# Designing a nanobody against a Rhodobacterales DUF4864 protein

The target is a DUF4864 domain-containing protein from Rhodobacterales: MRFLKILAIVAVMNPLVAQAQVGDQARAYGALERTVLGQMEAFRDGDLTAAFEFASDDIQRYFGSPEVFGMMVARGFSMVVDPEDVTFLDNRPEGRSVWQKVLVKSKSGESFVLDYELVPDSEGWKINAVLPVPASGLSA

The starting binder is a nanobody (VHH): QVQLVESGGGLVQPGGRLRLSCAASGFTFDIFSMQWYRQSPGTERELVAAIMQLSGRTDYGDSVKGRFTISRDNAKTTVYLEMNSLKPEDTATYYCSAKQFFARYWGRGTQVTVSS

Predicted starting complex, target first:
Amino acid sequence: MRFLKILAIVAVMNPLVAQAQVGDQARAYGALERTVLGQMEAFRDGDLTAAFEFASDDIQRYFGSPEVFGMMVARGFSMVVDPEDVTFLDNRPEGRSVWQKVLVKSKSGESFVLDYELVPDSEGWKINAVLPVPASGLSA
Amino acid sequence: QVQLVESGGGLVQPGGRLRLSCAASGFTFDIFSMQWYRQSPGTERELVAAIMQLSGRTDYGDSVKGRFTISRDNAKTTVYLEMNSLKPEDTATYYCSAKQFFARYWGRGTQVTVSS
Repeated sequence: MRFLKILAIVAVMNPLVAQAQVGDQARAYGALERTVLGQMEAFRDGDLTAAFEFASDDIQRYFGSPEVFGMMVARGFSMVVDPEDVTFLDNRPEGRSVWQKVLVKSKSGESFVLDYELVPDSEGWKINAVLPVPASGLSA
Repeated sequence: QVQLVESGGGLVQPGGRLRLSCAASGFTFDIFSMQWYRQSPGTERELVAAIMQLSGRTDYGDSVKGRFTISRDNAKTTVYLEMNSLKPEDTATYYCSAKQFFARYWGRGTQVTVSS
């Protein structure tokens, strides 16, 4: 039995032995991806306090409460509350931020590409923005 | 209707200075972070400077640190970029951007040319 230790490939640490896996399904999720997925899972669970804690300090101050934050997400970005499928695309650094593109398929079957801005803080990565990517941006 | 209008671009000699302004309207300016980006032909748009809406925290691209300063005036709904010690490499179209959690707006850009 072989185990693929993908964590060394994604982590900022030295490469570690990883169990063999096939294709992109075998890659370990890094801290950026776990942050995005953690917030989506918190939304799916109805845990607005947890979902709010994934947002940056500036975003938490702007919205003021987990309940206001959750309502705005549900009204404007319902595809991140209970997605059918999530695929991580390219990411890029920009200043202290990393922008992570995420392909989200809703339960209605509609697909969206979202650009997540992740910022570092003392507790790890936080989500500072979630912007739709227009179709022209995808083809360019 | 959202508008971001850049001004203050132009031609300048190396070592010179310019001040860009971006006048904003049609949205609640105080709750948006503001950025300056730049783009030269054949390159990707790059972050020059950013200023947060609430904390006022600033961030700069590595190539402009110590030379450029971003500031904002919420009463005038305007963001500024003070550019000192200009280099030919700073030649680009400079874009103002406003961002909050779910929305981003862009200006049309203003040209800065540093002669070499």

The site combines helices and strands. The binder's CDR1 and CDR2 loops meet helical target residues D58, R61 and Y62, while CDR2 also reaches target R96, and framework Y37 and L47 touch target E94. CDR3 lies against a hydrophobic patch that includes target I59, F63, F77 and V130, and extends to target W99, E117 and L131 on the strands.

All structures and outcomes here are predictions from a modelled interface, not measurements. Residues are numbered sequentially along each chain, without an antibody numbering scheme.

## Design 1: K99L and F101V

Problem: In CDR3, K99 rests on target W99 and forms a salt bridge with target E117. Binder F101 sits in the hydrophobic patch, its backbone hydrogen-bonded to that of target V130. What happens when both become aliphatic?

Solution: The modelled interface deteriorates, and no reliable pose emerges. Losing the charge pair may matter, but the two mutations cannot be separated. The starting design stays.

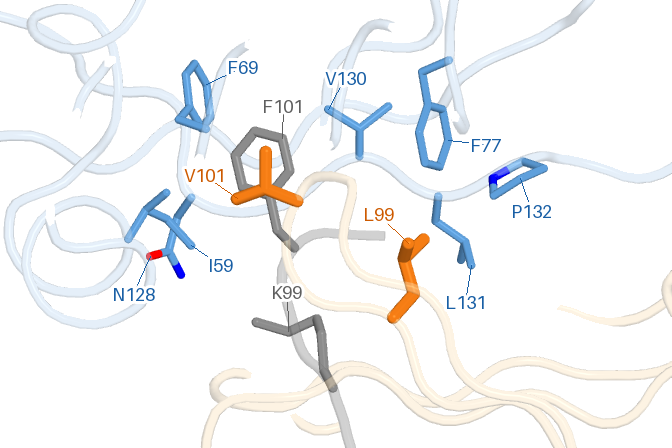
K99L and F101V near target I59, F69 and V130, with old side chains gray, new ones orange and target residues blue. Only one of the repeated predictions is pictured each time, with dashes for its possible hydrogen bonds; the text follows the consensus of the predictions, so the two can differ.

## Design 2: F101V and F102V

Problem: Beside F101 and its contacts with target I59 and F63, CDR3 residue F102 touches target V73, F77 and V130. How do two valines compare with two rings?

Solution: The pair is computed to be unfavorable and is dropped. The binder cannot be placed with confidence, perhaps because too little hydrophobic surface remains on the loop.

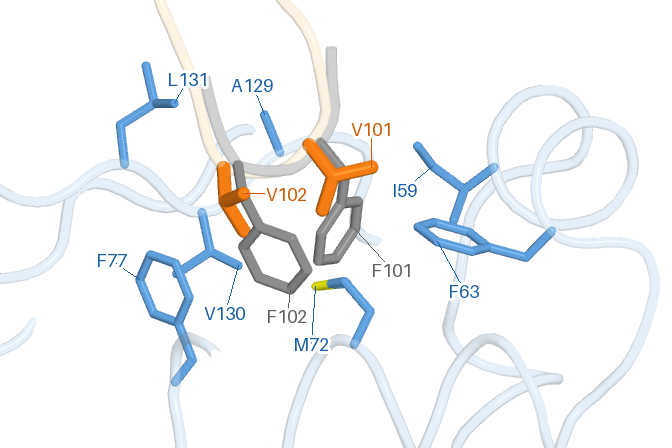
F101V and F102V with target I59, F63, F77 and V130.

## Design 3: L54Y and F101V

Problem: L54 in CDR2 lies against target R61 and Y62, while binder F101 reaches target I59, F63, F69 and the stretch from I127 to V130. What follows from adding a ring at 54 and removing one at 101?

Solution: The modelled interface improves, making this the best design so far. Y54 keeps the leucine's partners and adds target D58. V101 packs only against target I59 and F63 but retains the backbone hydrogen bond. Tyrosine's wider coverage of the helix may explain the gain, though this design isolates neither mutation.

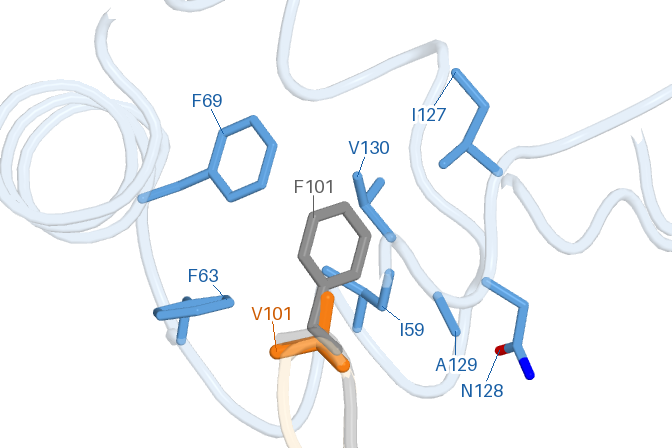
F101V among target I59, F63, F69 and V130.

## Design 4: S55F and D59N

Problem: In CDR2, S55 has no stable partner, while D59 touches target G95 and R96 and hydrogen-bonds to the R96 backbone. What do a large ring and a neutral amide do here?

Solution: They are expected to reduce affinity greatly and are discarded. No dependable pose is found. The ring may crowd the interface, or asparagine may hold the target loop less well.

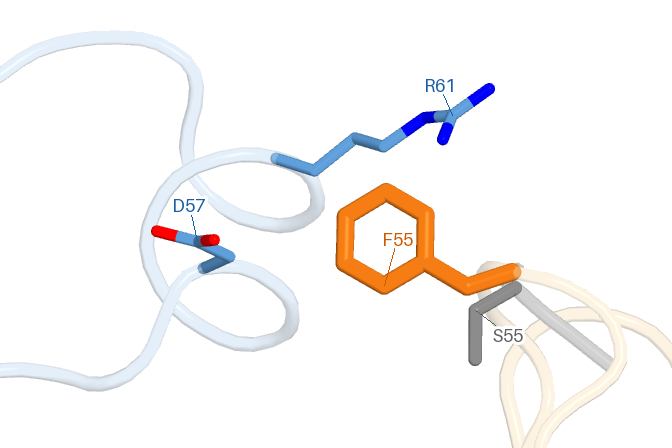
S55F, overlaid on the earlier pose, near target D57 and R61.

## Design 5: R57K

Problem: R57 in CDR2 touches target R96, although both are positively charged. How does lysine fare in its place?

Solution: The mutation is computed to be unfavorable, so R57 stays. K57 makes no lasting target contact. Arginine's flat guanidinium group may allow packing that offsets the repulsion, whereas lysine keeps the charge without that benefit.

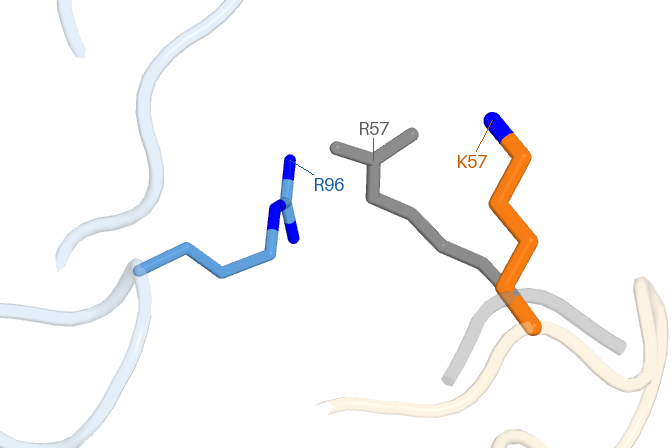
R57K beside target R96.

## Design 6: Y54T

Problem: Binder Y54 spans target D58, R61 and Y62. What if threonine offers a hydroxyl on a much shorter side chain?

Solution: The modelled interface deteriorates, with no trustworthy pose, and Y54 remains. Threonine probably lacks the reach and broad surface to cover this helix.

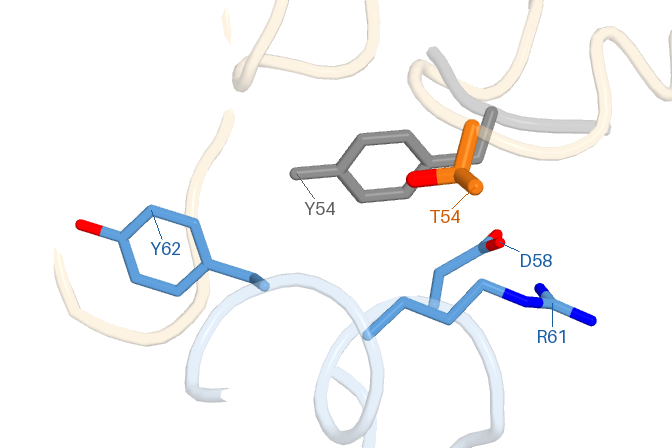
Y54T with target D58, R61 and Y62.

## Design 7: Q53M

Problem: Q53 in CDR2 only grazes target D58. What comes of exchanging its polar amide for methionine's flexible thioether?

Solution: Q53M is expected to enhance affinity and is carried forward. Binder M53 and M52 both pack against target D58, and the backbones of binder Y54 and S55 gain hydrogen bonds to it. Methionine seems to help seat the whole loop around this aspartate.

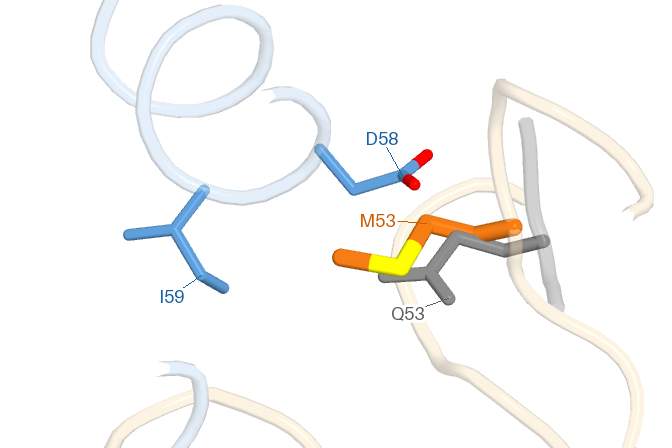
Q53M next to target D58 and I59.

## Design 8: R104K

Problem: R104 in CDR3 leans on target L131. Does it matter which positive side chain sits here?

Solution: The modelled interface deteriorates sharply, so R104 is retained. K104 still touches target L131, but binder Y54 loses its backbone hydrogen bond to target D58. The binder may shift as a whole; the local contacts do not explain so large an effect.

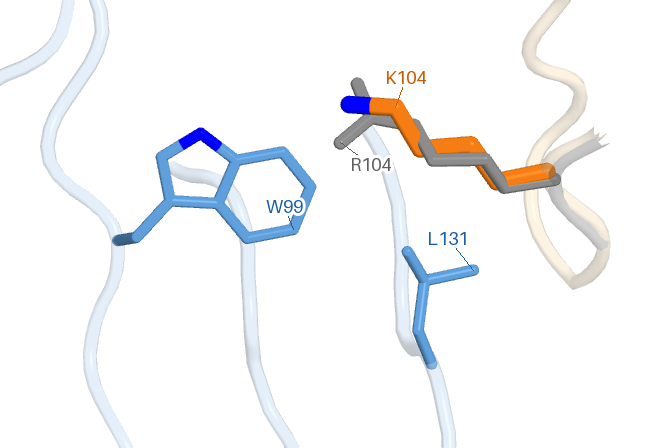
R104K with target W99 and L131.

## Design 9: D59G

Problem: Binder D59 lies against target G95 and R96, hydrogen-bonding to the latter's backbone. What does removing its side chain do?

Solution: D59G is computed to be strongly unfavorable and is set aside. No convincing pose remains. The carboxylate may anchor CDR2 to the target loop, which would also fit the result with D59N in design 4.

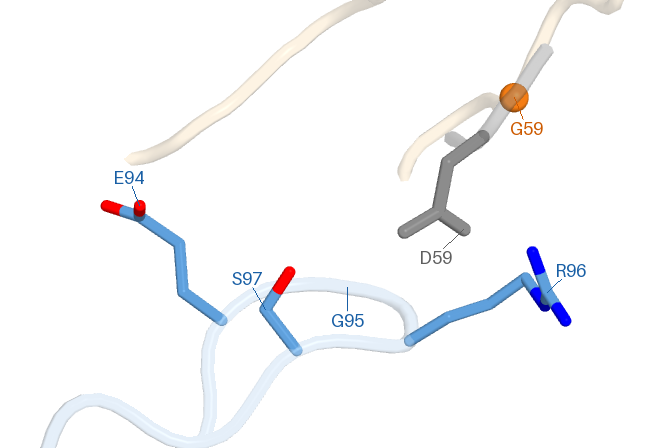
D59G beside target E94, G95, R96 and S97.

## Design 10: F102N

Problem: In the best design so far, F102 contacts target F77 and V130. How does a small polar amide do there?

Solution: F102N is expected to reduce affinity substantially, and its pose is uncertain. Asparagine presumably matches these nonpolar neighbors poorly, since burying an unpaired amide is costly. F102 stays.

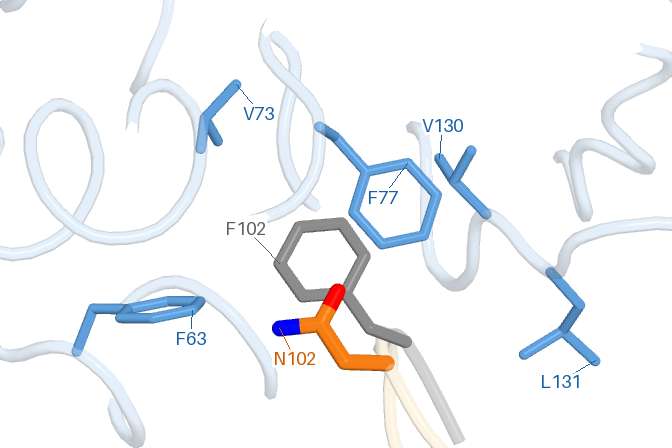
F102N, overlaid on the earlier pose, with target V73, F77 and V130.

## Design 11: A103E

Problem: A103 in CDR3 makes only glancing contact with target L131. What is the effect of a longer, negatively charged side chain?

Solution: The mutation is computed to be favorable and joins the best design so far. E103 also just brushes target L131, so the contacts leave the gain unexplained.

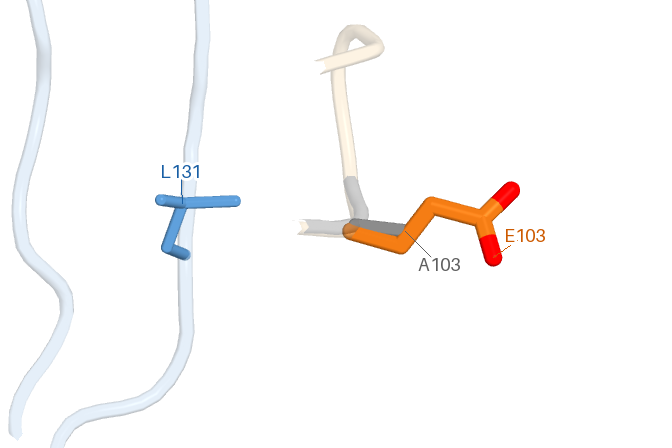
A103E near target L131.

## Design 12: I31G

Problem: I31 in CDR1 packs against target Y62. What happens with glycine, which has no side chain?

Solution: The modelled interface improves, and G31 is kept. It hardly touches target Y62. Less bulk or more backbone freedom may let neighboring loops settle, although no new contact confirms this.

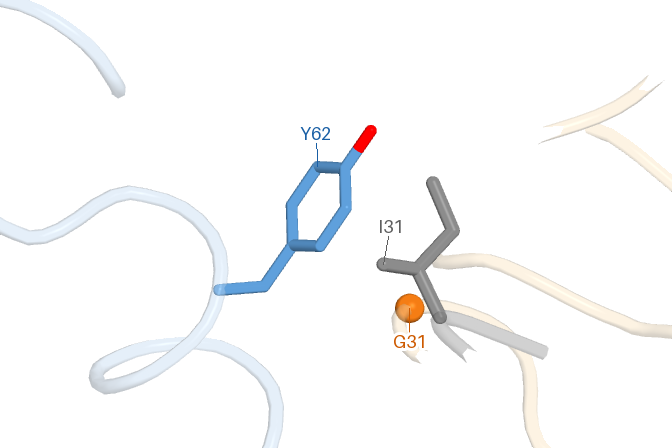
I31G beside target Y62.

## Design 13: Y54L and R104H

Problem: Binder Y54 covers target D58, R61 and Y62, with a backbone hydrogen bond to D58, while binder R104 meets target L131. How do leucine and histidine compare?

Solution: The pair is computed to be highly unfavorable and is not adopted. L54 keeps target R61 and Y62 but loses both interactions with D58. H104 still meets target L131, and binder V101 and F102 pick up target M72. The loss at D58 is a plausible cause, but either mutation could contribute.

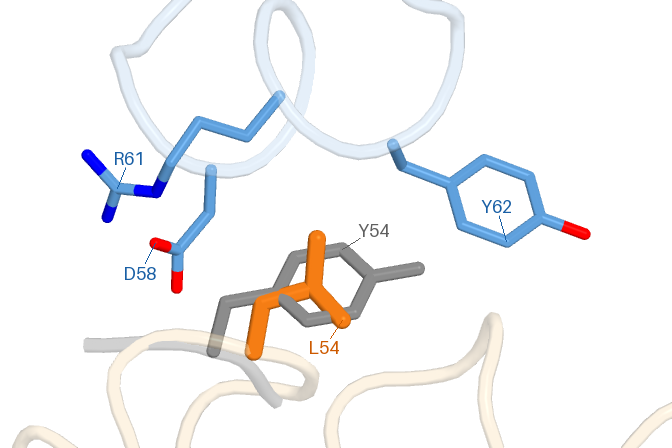
Y54L with target D58, R61 and Y62.

## Design 14: G31F and K99L

Problem: Binder G31 skims target Y62, and binder K99 touches target W99 and A129 while pairing with E117. What do hydrophobic residues at both positions bring?

Solution: They are expected to reduce affinity, and neither is kept. F31 packs against target Y62, and L99 against target W99, A129 and L131. However, the salt bridge disappears, as do hydrogen bonds from binder Y54 and S55 to target D58. The added packing apparently cannot repay these polar losses, though each mutation's share is unknown.

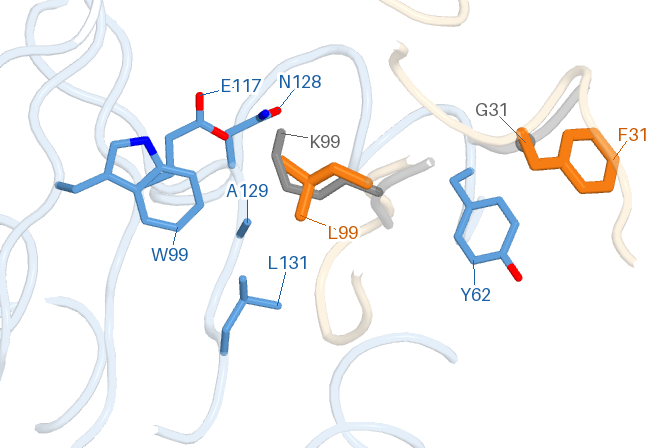
G31F and K99L with target Y62, W99, E117, A129 and L131.

## Design 15: Y54P

Problem: Binder Y54 meets target D58 through both backbone and side chain, and also touches R61 and Y62. What does a rigid proline do to this loop?

Solution: The modelled interface deteriorates, so tyrosine stays. P54 touches target D58 and R61 but loses Y62 and the hydrogen bond. Binder M52 and M53 also leave target D58, and binder K99 leaves target A129. Proline has no backbone NH to donate and probably reshapes the loop as well.

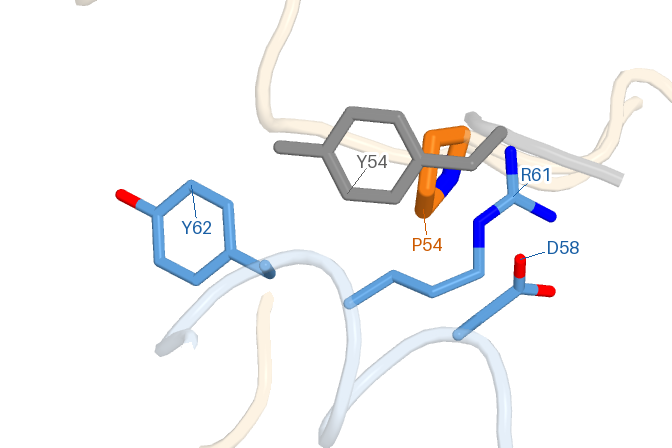
Y54P beside target D58, R61 and Y62.

## Design 16: F102Y

Problem: Binder F102 sits against target V73, F77 and V130. What difference does a hydroxyl on its ring make?

Solution: F102Y is expected to reduce affinity markedly and is dropped. No reliable pose is obtained. Together with F102N, this suggests that the patch tolerates polar groups poorly, and it may also lack room for the hydroxyl.

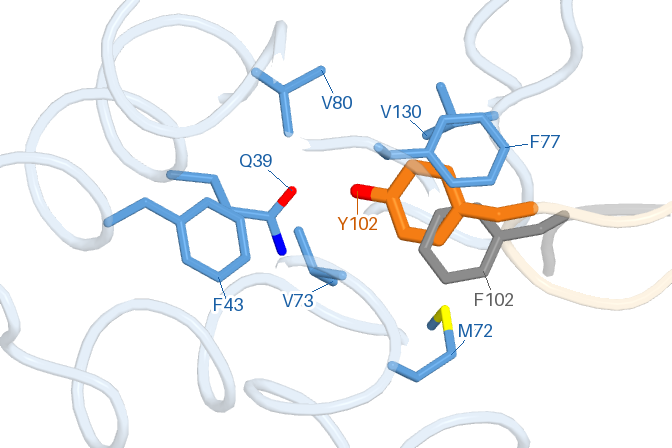
F102Y among target F43, M72, V73, F77 and V130.

## Design 17: Y54L

Problem: Binder Y54 lies across target D58, R61 and Y62. What happens when it alone returns to the original leucine?

Solution: The modelled interface deteriorates severely, and Y54 is retained. L54 again loses the packing and hydrogen bond at target D58, while binder M53 gains target I59 and binder F102 gains target M72. Y54L could therefore account for design 13 by itself, and tyrosine probably contributes to the gain in design 3.

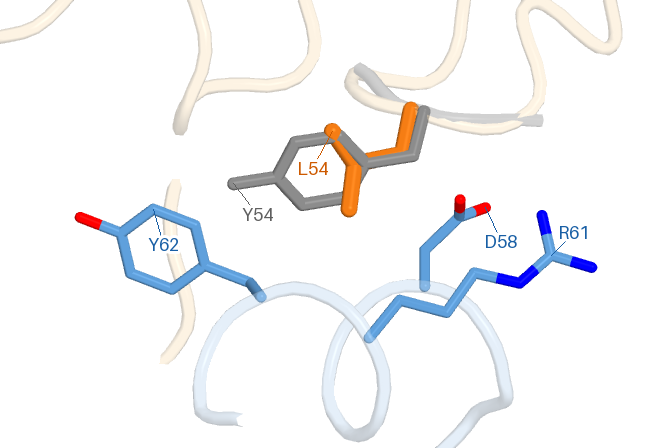
Y54L with target D58, R61 and Y62, the earlier binder overlaid on the new pose.

## What this target wants from a binder

The best design overall carries I31G, Q53M, L54Y, F101V and A103E. Its interface is predicted with confidence and is computed to be far more favorable than the starting one.

Its sequence is: QVQLVESGGGLVQPGGRLRLSCAASGFTFDGFSMQWYRQSPGTERELVAAIMMYSGRTDYGDSVKGRFTISRDNAKTTVYLEMNSLKPEDTATYYCSAKQVFERYWGRGTQVTVSS

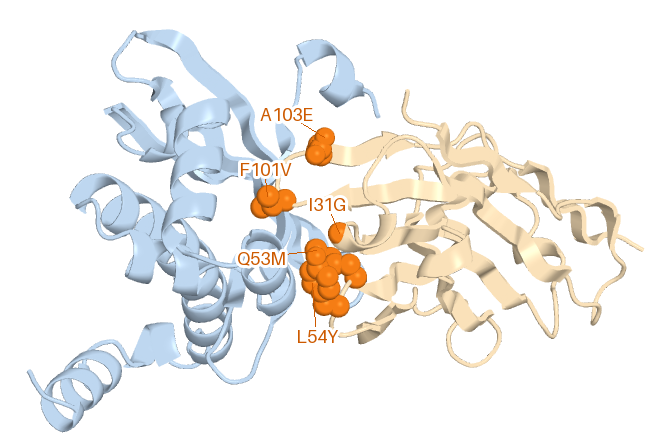
The final complex, with the target pale blue, the binder pale orange and the mutated side chains as orange spheres.

In CDR2, the predictions favor a loop seated around target D58, with methionine at 53, tyrosine at 54, and backbone hydrogen bonds from 54 and 55. Leucine, threonine and proline at 54 all fare worse. Beside target R96, they favor aspartate at binder position 59 and arginine over lysine at 57.

In CDR3, they favor a nonpolar phenylalanine at 102, arginine at 104 and probably a lysine at 99 to pair with target E117. Valine suffices at 101, where the backbone bonds to target V130, although it is never tested alone. Binder G31 and E103 help for reasons the contacts leave unclear. Framework Y37 and L47 still meet target E94, with no alternatives tried.

The predictions argue against polar groups at binder position 102, against trading hydrogen bonds and a salt bridge for extra hydrophobic contact, and against assuming that lysine can stand in for arginine or tyrosine for phenylalanine.